# Recognizing a charged helical surface on RaiA

A surface crowded with charged side chains poses a chemical problem: water already solvates it well, so a binder must compensate for each polar group it covers. The site considered here, on the bacterial ribosome-associated translation inhibitor RaiA, was largely helical and mixed acidic and basic residues with a few hydrophobic ones. The binder was an antibody Fv.

Target sequence: MQVPLEITFRGLPHSDAVEGKIREKTAKLEQLCDSIISCKVVVEAEHHHQHQGNLFHVRIDLSVPQKQIVVSRDHHDKQAHEDVYVALRDAFDAAKRQLEAYIHR

Starting heavy and light variable domains: VH: QVQLVQSGAEVKKPGSSVKVSCKASGGTYGNLFIHWVRQAPGQGLEWMGEILARKNVADYNQRFKGRVTITADESTSTAYMELSSLRSEDTAVYYCARLIYSDDYYFLDIWGQGTLVTVSS VL: DIVMTQTPLSLSVTPGQPASISCRSSQSLLESDGSNFLHWYLQKPGQSPQLLIYEASNRASGVPDRFSGSGSGTDFTLKISRVEAEDVGVYYCMQTFNSPYTFGQGTKLEIK

The predicted pose of the binder on its target:
Amino acid sequence: MQVPLEITFRGLPHSDAVEGKIREKTAKLEQLCDSIISCKVVVEAEHHHQHQGNLFHVRIDLSVPQKQIVVSRDHHDKQAHEDVYVALRDAFDAAKRQLEAYIHR
Amino acid sequence: QVQLVQSGAEVKKPGSSVKVSCKASGGTYGNLFIHWVRQAPGQGLEWMGEILARKNVADYNQRFKGRVTITADESTSTAYMELSSLRSEDTAVYYCARLIYSDDYYFLDIWGQGTLVTVSS
Amino acid sequence: DIVMTQTPLSLSVTPGQPASISCRSSQSLLESDGSNFLHWYLQKPGQSPQLLIYEASNRASGVPDRFSGSGSGTDFTLKISRVEAEDVGVYYCMQTFNSPYTFGQGTKLEIK
Repeated sequence: MQVPLEITFRGLPHSDAVEGKIREKTAKLEQLCDSIISCKVVVEAEHHHQHQGNLFHVRIDLSVPQKQIVVSRDHHDKQAHEDVYVALRDAFDAAKRQLEAYIHR
Repeated sequence: QVQLVQSGAEVKKPGSSVKVSCKASGGTYGNLFIHWVRQAPGQGLEWMGEILARKNVADYNQRFKGRVTITADESTSTAYMELSSLRSEDTAVYYCARLIYSDDYYFLDIWGQGTLVTVSS
Repeated sequence: DIVMTQTPLSLSVTPGQPASISCRSSQSLLESDGSNFLHWYLQKPGQSPQLLIYEASNRASGVPDRFSGSGSGTDFTLKISRVEAEDVGVYYCMQTFNSPYTFGQGTKLEIK
């Protein structure tokens, strides 16, 4: 059963590619744990006045019974279009670590 | 106290496959995360992948993409690592290791004894 | 992949003298809760690796207090205050911050 997933973009336009990656990574977390209640992902970009790159922030709120797993990661890259994907990877790897801890308890 | 016991040493030809077993004993089997790490002679350690044994859900180091398969059998408390299309550089000791995890910890603490796989013509 | 770089790769120590091993990561291993996902292992000759230090600074159960770990972010150090004959082997740092998990190259410690 697919877990309720809320994806929010702030400071950047919606991207089908980023959303698709988020859905792919969330599905991998669901494989590990049947008891995930919900998942919220916020992808945020902050524009600098110099117009040279963005700071990307990814936050994941993963609700499981009796626990809220909250992780966030930043990535700053002046010149690469793929810097949001680095922040996503880092955030989801952190979420995975905490979910694995929750499962092992 | 959990112990990890691995299958015995193997000698293989290039192009063949090897399947190494890792049996958990002396404790509860359920939410065990089993990792596989190899070490070529005189070399360092290389992480190959992991599996959540209860769900049979594996993740792999992309360096081994397409050649490694990690599986588990919950009924026998045994994880398996199969490496295909063997080459001479795959000669190594293969370790399984258990992850210990709590709210603040995430590390490998229990290691199997290692399984030497020799690939030679 | 996060690259882990150890220095030195080899050291030879007179018994009773201190030893120090450095480990550097290509990106920060510091979690938002202040934990560092950096661990130290010792592999004695002919043995499997054994855990010494977890999360940069915590000694594993049964590890003598002459072993200590320090550092944060990208820069970590393992120290042995007084080396003993039983400390011979190869020391590895390992990161578990990102998959794939990676090890340093190892530091071989010998008794002089």

All structures and outcomes described here were computed, not measured. Residues are numbered sequentially along each chain. Each step compared a mutation with the baseline, the best design up to that point.

## The light CDR3 loop

Step 1 introduced light S99I, replacing a serine that only grazed target Asp93. Predicted binding was essentially unchanged, and serine was retained. The isoleucine formed a backbone hydrogen bond to Asp93 and rested against target Lys96, while heavy Phe33 gained contact with target His104. These added contacts brought no evident net benefit.

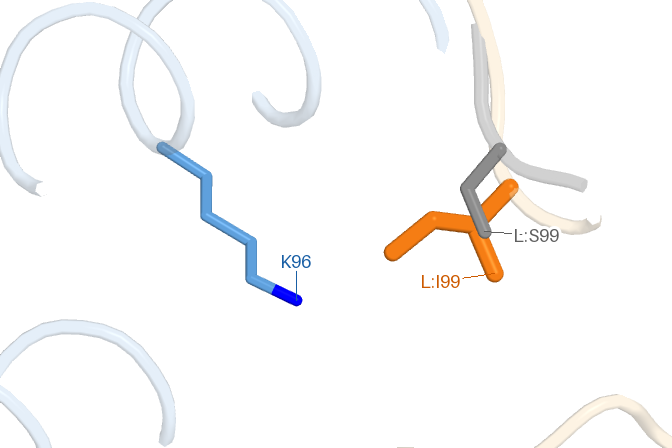
Light S99I near target Lys96, with the old side chain in gray, the new one in orange and the target in blue. Here and below, any dashes link polar atoms that lie close in one sampled model; a bond that most other predictions lack is treated as absent in the text.

In step 2, light F97G removed the ring from a residue whose backbone hydrogen-bonded to target Arg97. The variant underperformed in silico and yielded no reliable pose. Glycine can make the same backbone bond, but its flexibility and lack of a side chain may have left the loop poorly supported.

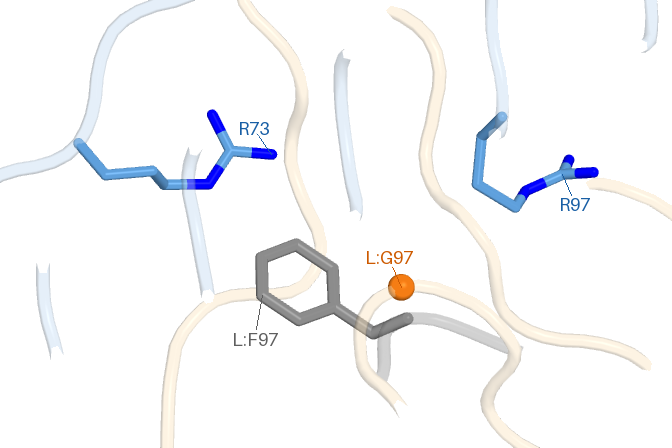
Light F97G with target Arg73 and Arg97.

Light Asn98 hydrogen-bonded to target Asp90 and Asp93 before step 3 applied N98Y. Predicted binding was much weaker. The complex could not be modelled with confidence; a plausible inference is that the aromatic ring was too large for this polar niche.

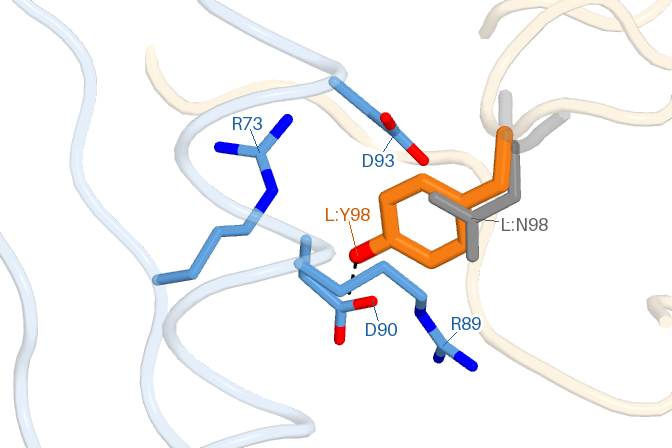
Light N98Y among target Arg73, Arg89, Asp90 and Asp93.

## Heavy-chain salt bridges and the surroundings of target Arg97

Step 4, heavy K55H, altered a CDR2 lysine that formed a salt bridge with target Asp34. This variant was far inferior by the score, and its placement was uncertain. Histidine is shorter than lysine and mostly uncharged at neutral pH, so it probably could not maintain the ion pair.

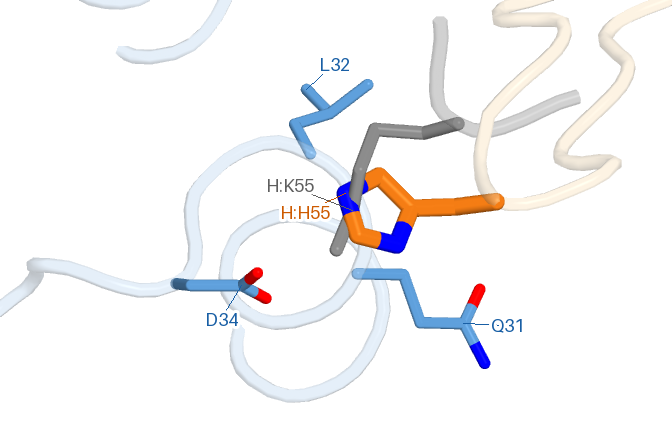
Heavy K55H beside target Gln31, Leu32 and Asp34.

Light T96Q, in step 5, lengthened a CDR3 residue that had only marginal contact with target Arg97. The mutant was predicted to bind much worse, with no dependable structure. So slight a contact does not explain the loss, although the compact, branched threonine may have helped shape the loop.

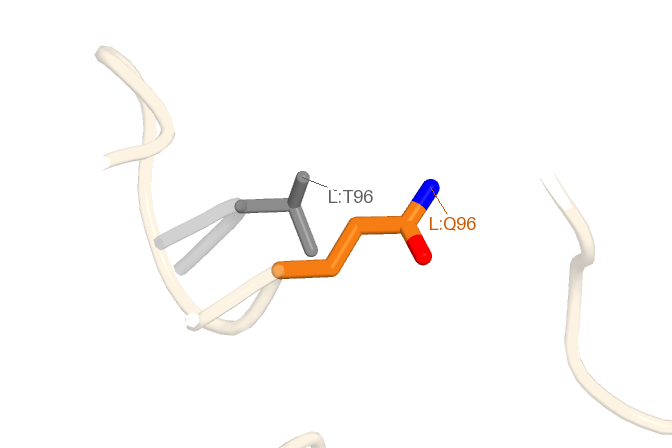
Light T96Q, with no target residue close enough to be drawn.

Step 6 made heavy Y106Q in CDR3, where the tyrosine lay against target Arg97 and Glu100 and hydrogen-bonded to the latter. The variant performed comparably in silico, and the baseline stayed as it was. Glutamine found no steady partner on the target, and heavy Tyr101 lost its contact with Glu100. New packing between heavy Leu32 and target His104 may have offset these losses.

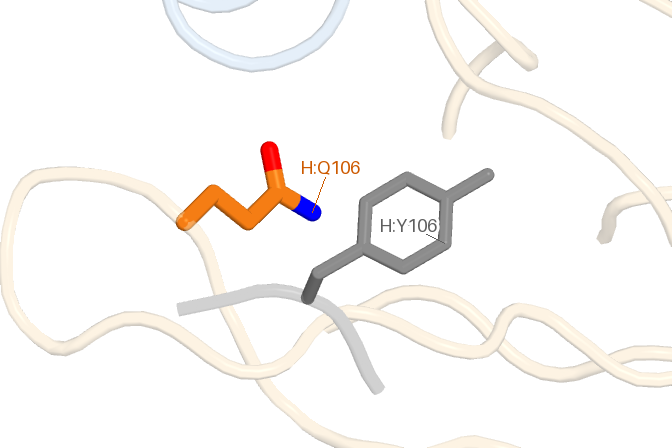
Heavy Y106Q, with the old binder laid onto the new pose and no target residue near enough to be drawn.

In the same loop, heavy Asp103 formed a salt bridge with target Lys67, and step 7 tested D103L. Predicted binding became weaker. No trustworthy pose emerged, but replacing a carboxylate with hydrocarbon presumably deprived the lysine of its counter-charge.

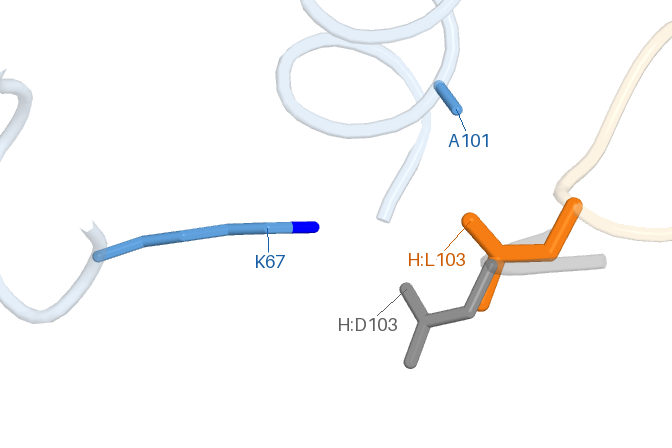
Heavy D103L with target Lys67 and Ala101.

Step 8 returned to the lysine paired with target Asp34, reversing its charge through heavy K55E. The variant underperformed by a wide margin in silico and could not be placed reliably. Glutamate would be expected to repel Asp34. Together with the histidine result, this suggested a need for positive charge at this position.

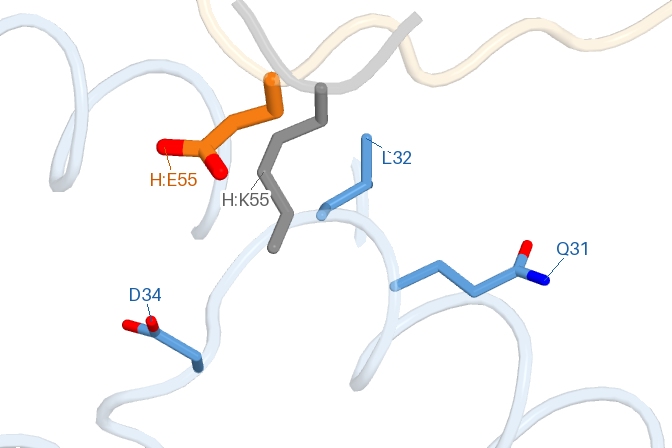
Heavy K55E beside target Gln31, Leu32 and Asp34.

## Light CDR1 and the target's arginines

Step 9, light F37Y, added a hydroxyl to a ring that rested against target Arg97. Predicted binding was stronger, and the variant became the baseline. Tyrosine packed against the same arginine with no new hydrogen bond of its own to the target, so its contacts leave the gain unexplained. A more polar ring edge may simply have suited the charged surroundings.

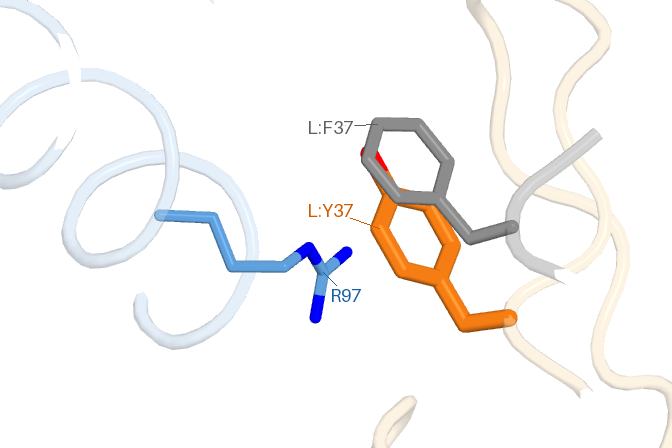
Light F37Y next to target Arg97.

Light Glu31 formed salt bridges with target Arg73 and Arg97. With E31H in step 10, the design was predicted to bind far worse than the new baseline. Its bound geometry was unresolved, but a largely neutral imidazole was probably a poor substitute for an anion between arginines.

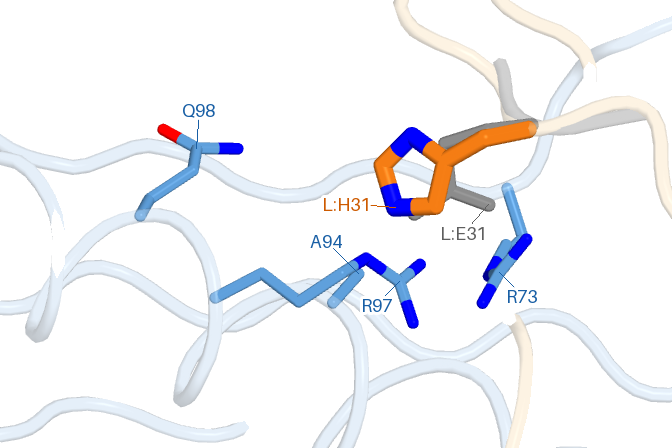
Light E31H laid onto the earlier design's pose, with target Arg73, Ala94, Arg97 and Gln98.

In step 11, light Q27S shortened a glutamine that hydrogen-bonded to target Arg89 in the baseline. The result was inferior by the score. Serine made no persistent target contact, and light Phe97 no longer packed against target Asp90. The shorter side chain apparently lacked the reach to engage the helix.

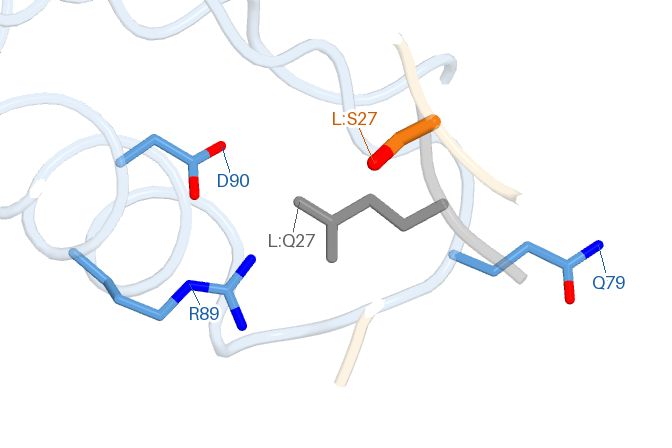
Light Q27S with target Gln79, Arg89 and Asp90.

Step 12 applied light E31M to the glutamate bridging target Arg73 and Arg97. Predicted binding was far weaker, and no convincing pose was obtained. Methionine offers length and flexibility without charge, which supported the inference that the carboxylate mattered here.

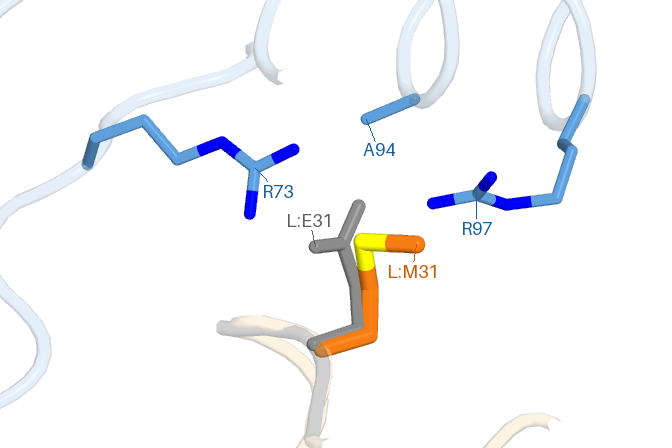
Light E31M laid onto the earlier design's pose, with target Arg73, Ala94 and Arg97.

## Light CDR3 along the target helix

In the baseline, light Phe97 lay against target Asp90 while its backbone bonded to target Arg97. Step 13 introduced F97Y, which underperformed in silico. Tyrosine preserved the backbone bond and gained a hydrogen bond to target Arg73, but gave up the packing against Asp90. The new bond may not have repaid that loss and the cost of desolvating a hydroxyl.

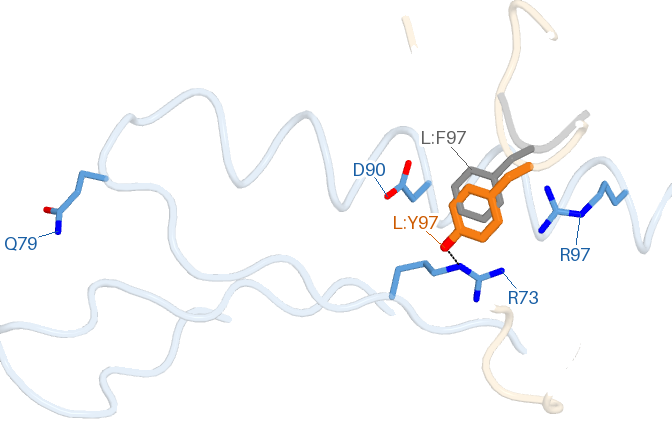
Light F97Y among target Arg73, Gln79, Asp90 and Arg97.

Step 14, light S99H, put an imidazole in place of the serine that brushed target Asp93. The variant was greatly inferior by the score and gave no reliable complex. Because isoleucine had been tolerated on the starting design, size alone seemed an unlikely cause; the ring's shape or polarity may have fitted poorly.

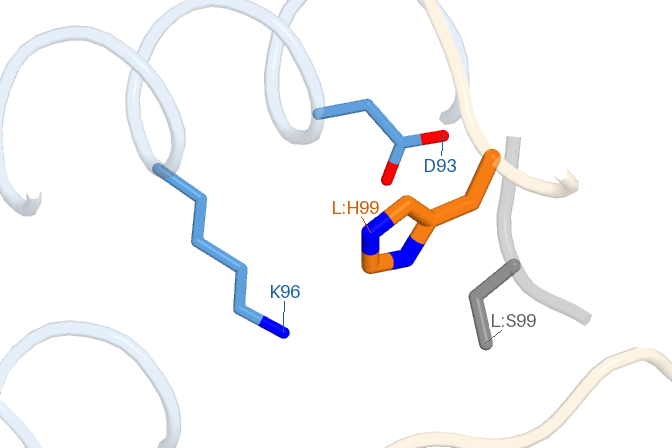
Light S99H near target Asp93 and Lys96.

Step 15 repeated light N98Y, now in the presence of light Tyr37. Here the asparagine hydrogen-bonded to target Arg89, Asp90 and Asp93 and also packed against Arg89. The mutant was again predicted to bind much worse, with an uncertain pose. The agreement between backgrounds was consistent with a local shortage of room.

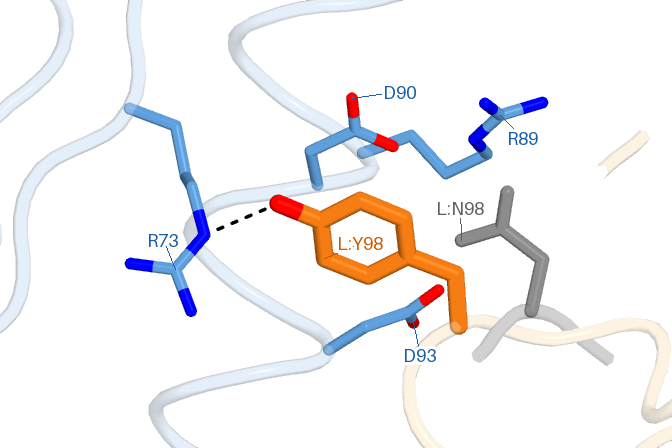
Light N98Y with target Arg73, Arg89, Asp90 and Asp93.

The same asparagine, with its bonds to target Arg89, Asp90 and Asp93, underwent light N98S in step 16. This variant outperformed the baseline in silico and replaced it. Serine kept the packing against Arg89 but hydrogen-bonded only to Asp90, and heavy Asp59 lost its salt bridge to target Lys96. The contacts alone do not account for the improvement, though a smaller polar residue may have let the loop settle with less strain.

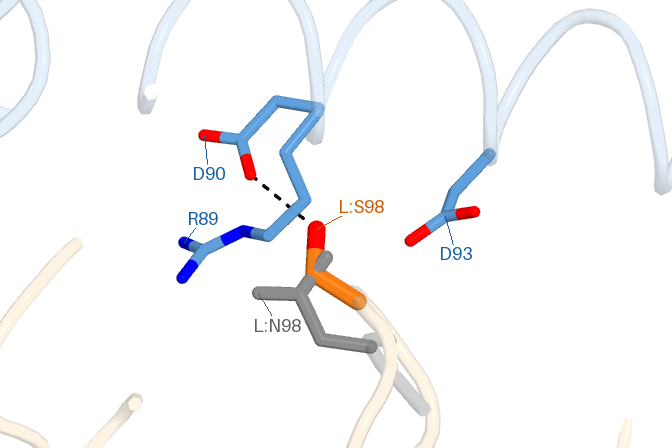
Light N98S with target Arg89, Asp90 and Asp93.

In this baseline, the backbone of light Ser99 hydrogen-bonded to target Asp93. Step 17 removed its side chain with S99G. Predicted binding remained about level, so the mutation was not carried forward. Glycine kept the backbone bond, and the salt bridge from heavy Asp59 to target Lys96 returned. The serine hydroxyl seemed to contribute little.

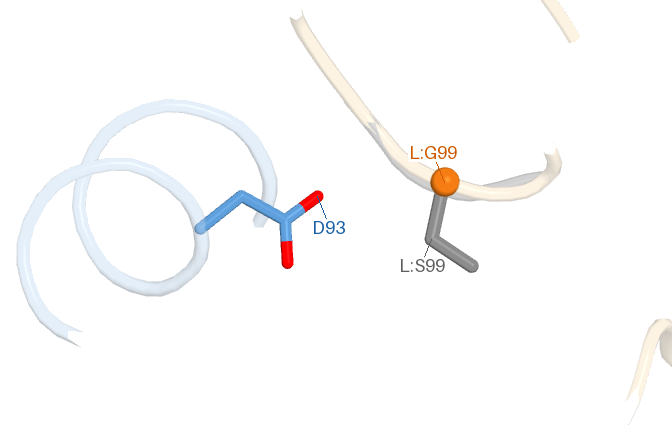
Light S99G beside target Asp93.

## Heavy CDR3 and the target's C-terminal helix

Step 18, heavy Y101A, trimmed to a methyl group a side chain that lay against target Glu100 and His104. The variant was predicted to bind better and became the baseline. Heavy Ala101 packed against the target's Glu100 and Ala101, heavy Phe33 picked up contact with His104, and light Phe97 lost contact with target Arg73. Removing the bulky ring may have allowed the helix to sit more comfortably against the heavy chain.

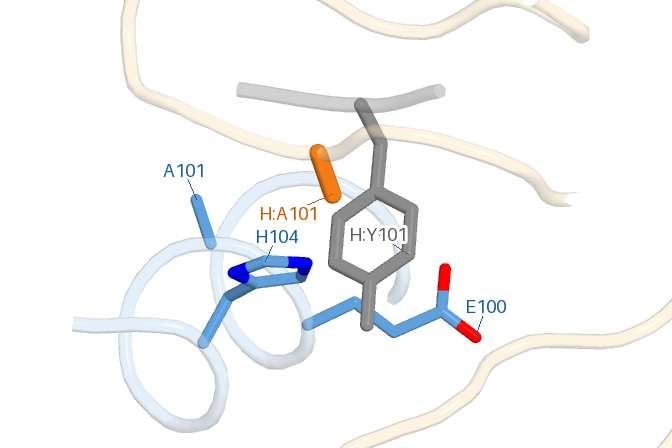
Heavy Y101A with target Glu100, Ala101 and His104.

## The assembled interface

The best design combined light F37Y + light N98S + heavy Y101A. Its predicted binding was far stronger than that of the starting design, and its interface was modelled with confidence.

Final sequences: VH: QVQLVQSGAEVKKPGSSVKVSCKASGGTYGNLFIHWVRQAPGQGLEWMGEILARKNVADYNQRFKGRVTITADESTSTAYMELSSLRSEDTAVYYCARLIASDDYYFLDIWGQGTLVTVSS VL: DIVMTQTPLSLSVTPGQPASISCRSSQSLLESDGSNYLHWYLQKPGQSPQLLIYEASNRASGVPDRFSGSGSGTDFTLKISRVEAEDVGVYYCMQTFSSPYTFGQGTKLEIK

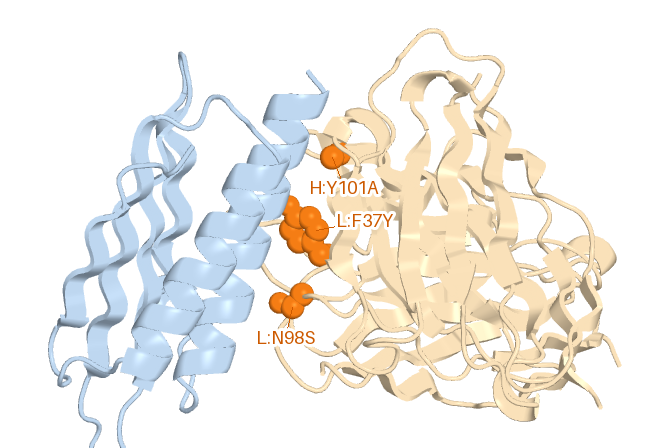
The whole final complex, with the target in pale blue, the binder in pale orange and the side chains that differ from the start as orange spheres.

The predictions favored complementary charges at specific places: glutamate at light 31 for target Arg73 and Arg97, lysine at heavy 55 for target Asp34, and aspartate at heavy 103 for target Lys67. The salt bridge from heavy Asp59 appeared more dispensable. Among the neutral residues, they favored tyrosine at light 37 against target Arg97, phenylalanine at light 97, and the reach of glutamine at light 27 toward target Arg89.

Compact side chains were preferred at several positions along the helix: threonine at light 96, serine at light 98 and alanine at heavy 101. Light 99 bonded through its backbone and accepted serine, glycine or isoleucine, while heavy 106 tolerated glutamine. Heavy Phe33 packed near target Ile103, and heavy Leu52 and Val57 covered target Leu32, but these positions were not varied.

By these predictions, the changes to avoid were neutralizing or reversing the matched charges, placing tyrosine at light 98 or histidine at light 99, lengthening light 96 to glutamine, shortening light 27, and exchanging light Phe97 for glycine or tyrosine. Charge pairing and fit appeared to be better guides on this surface than an abundance of contacts.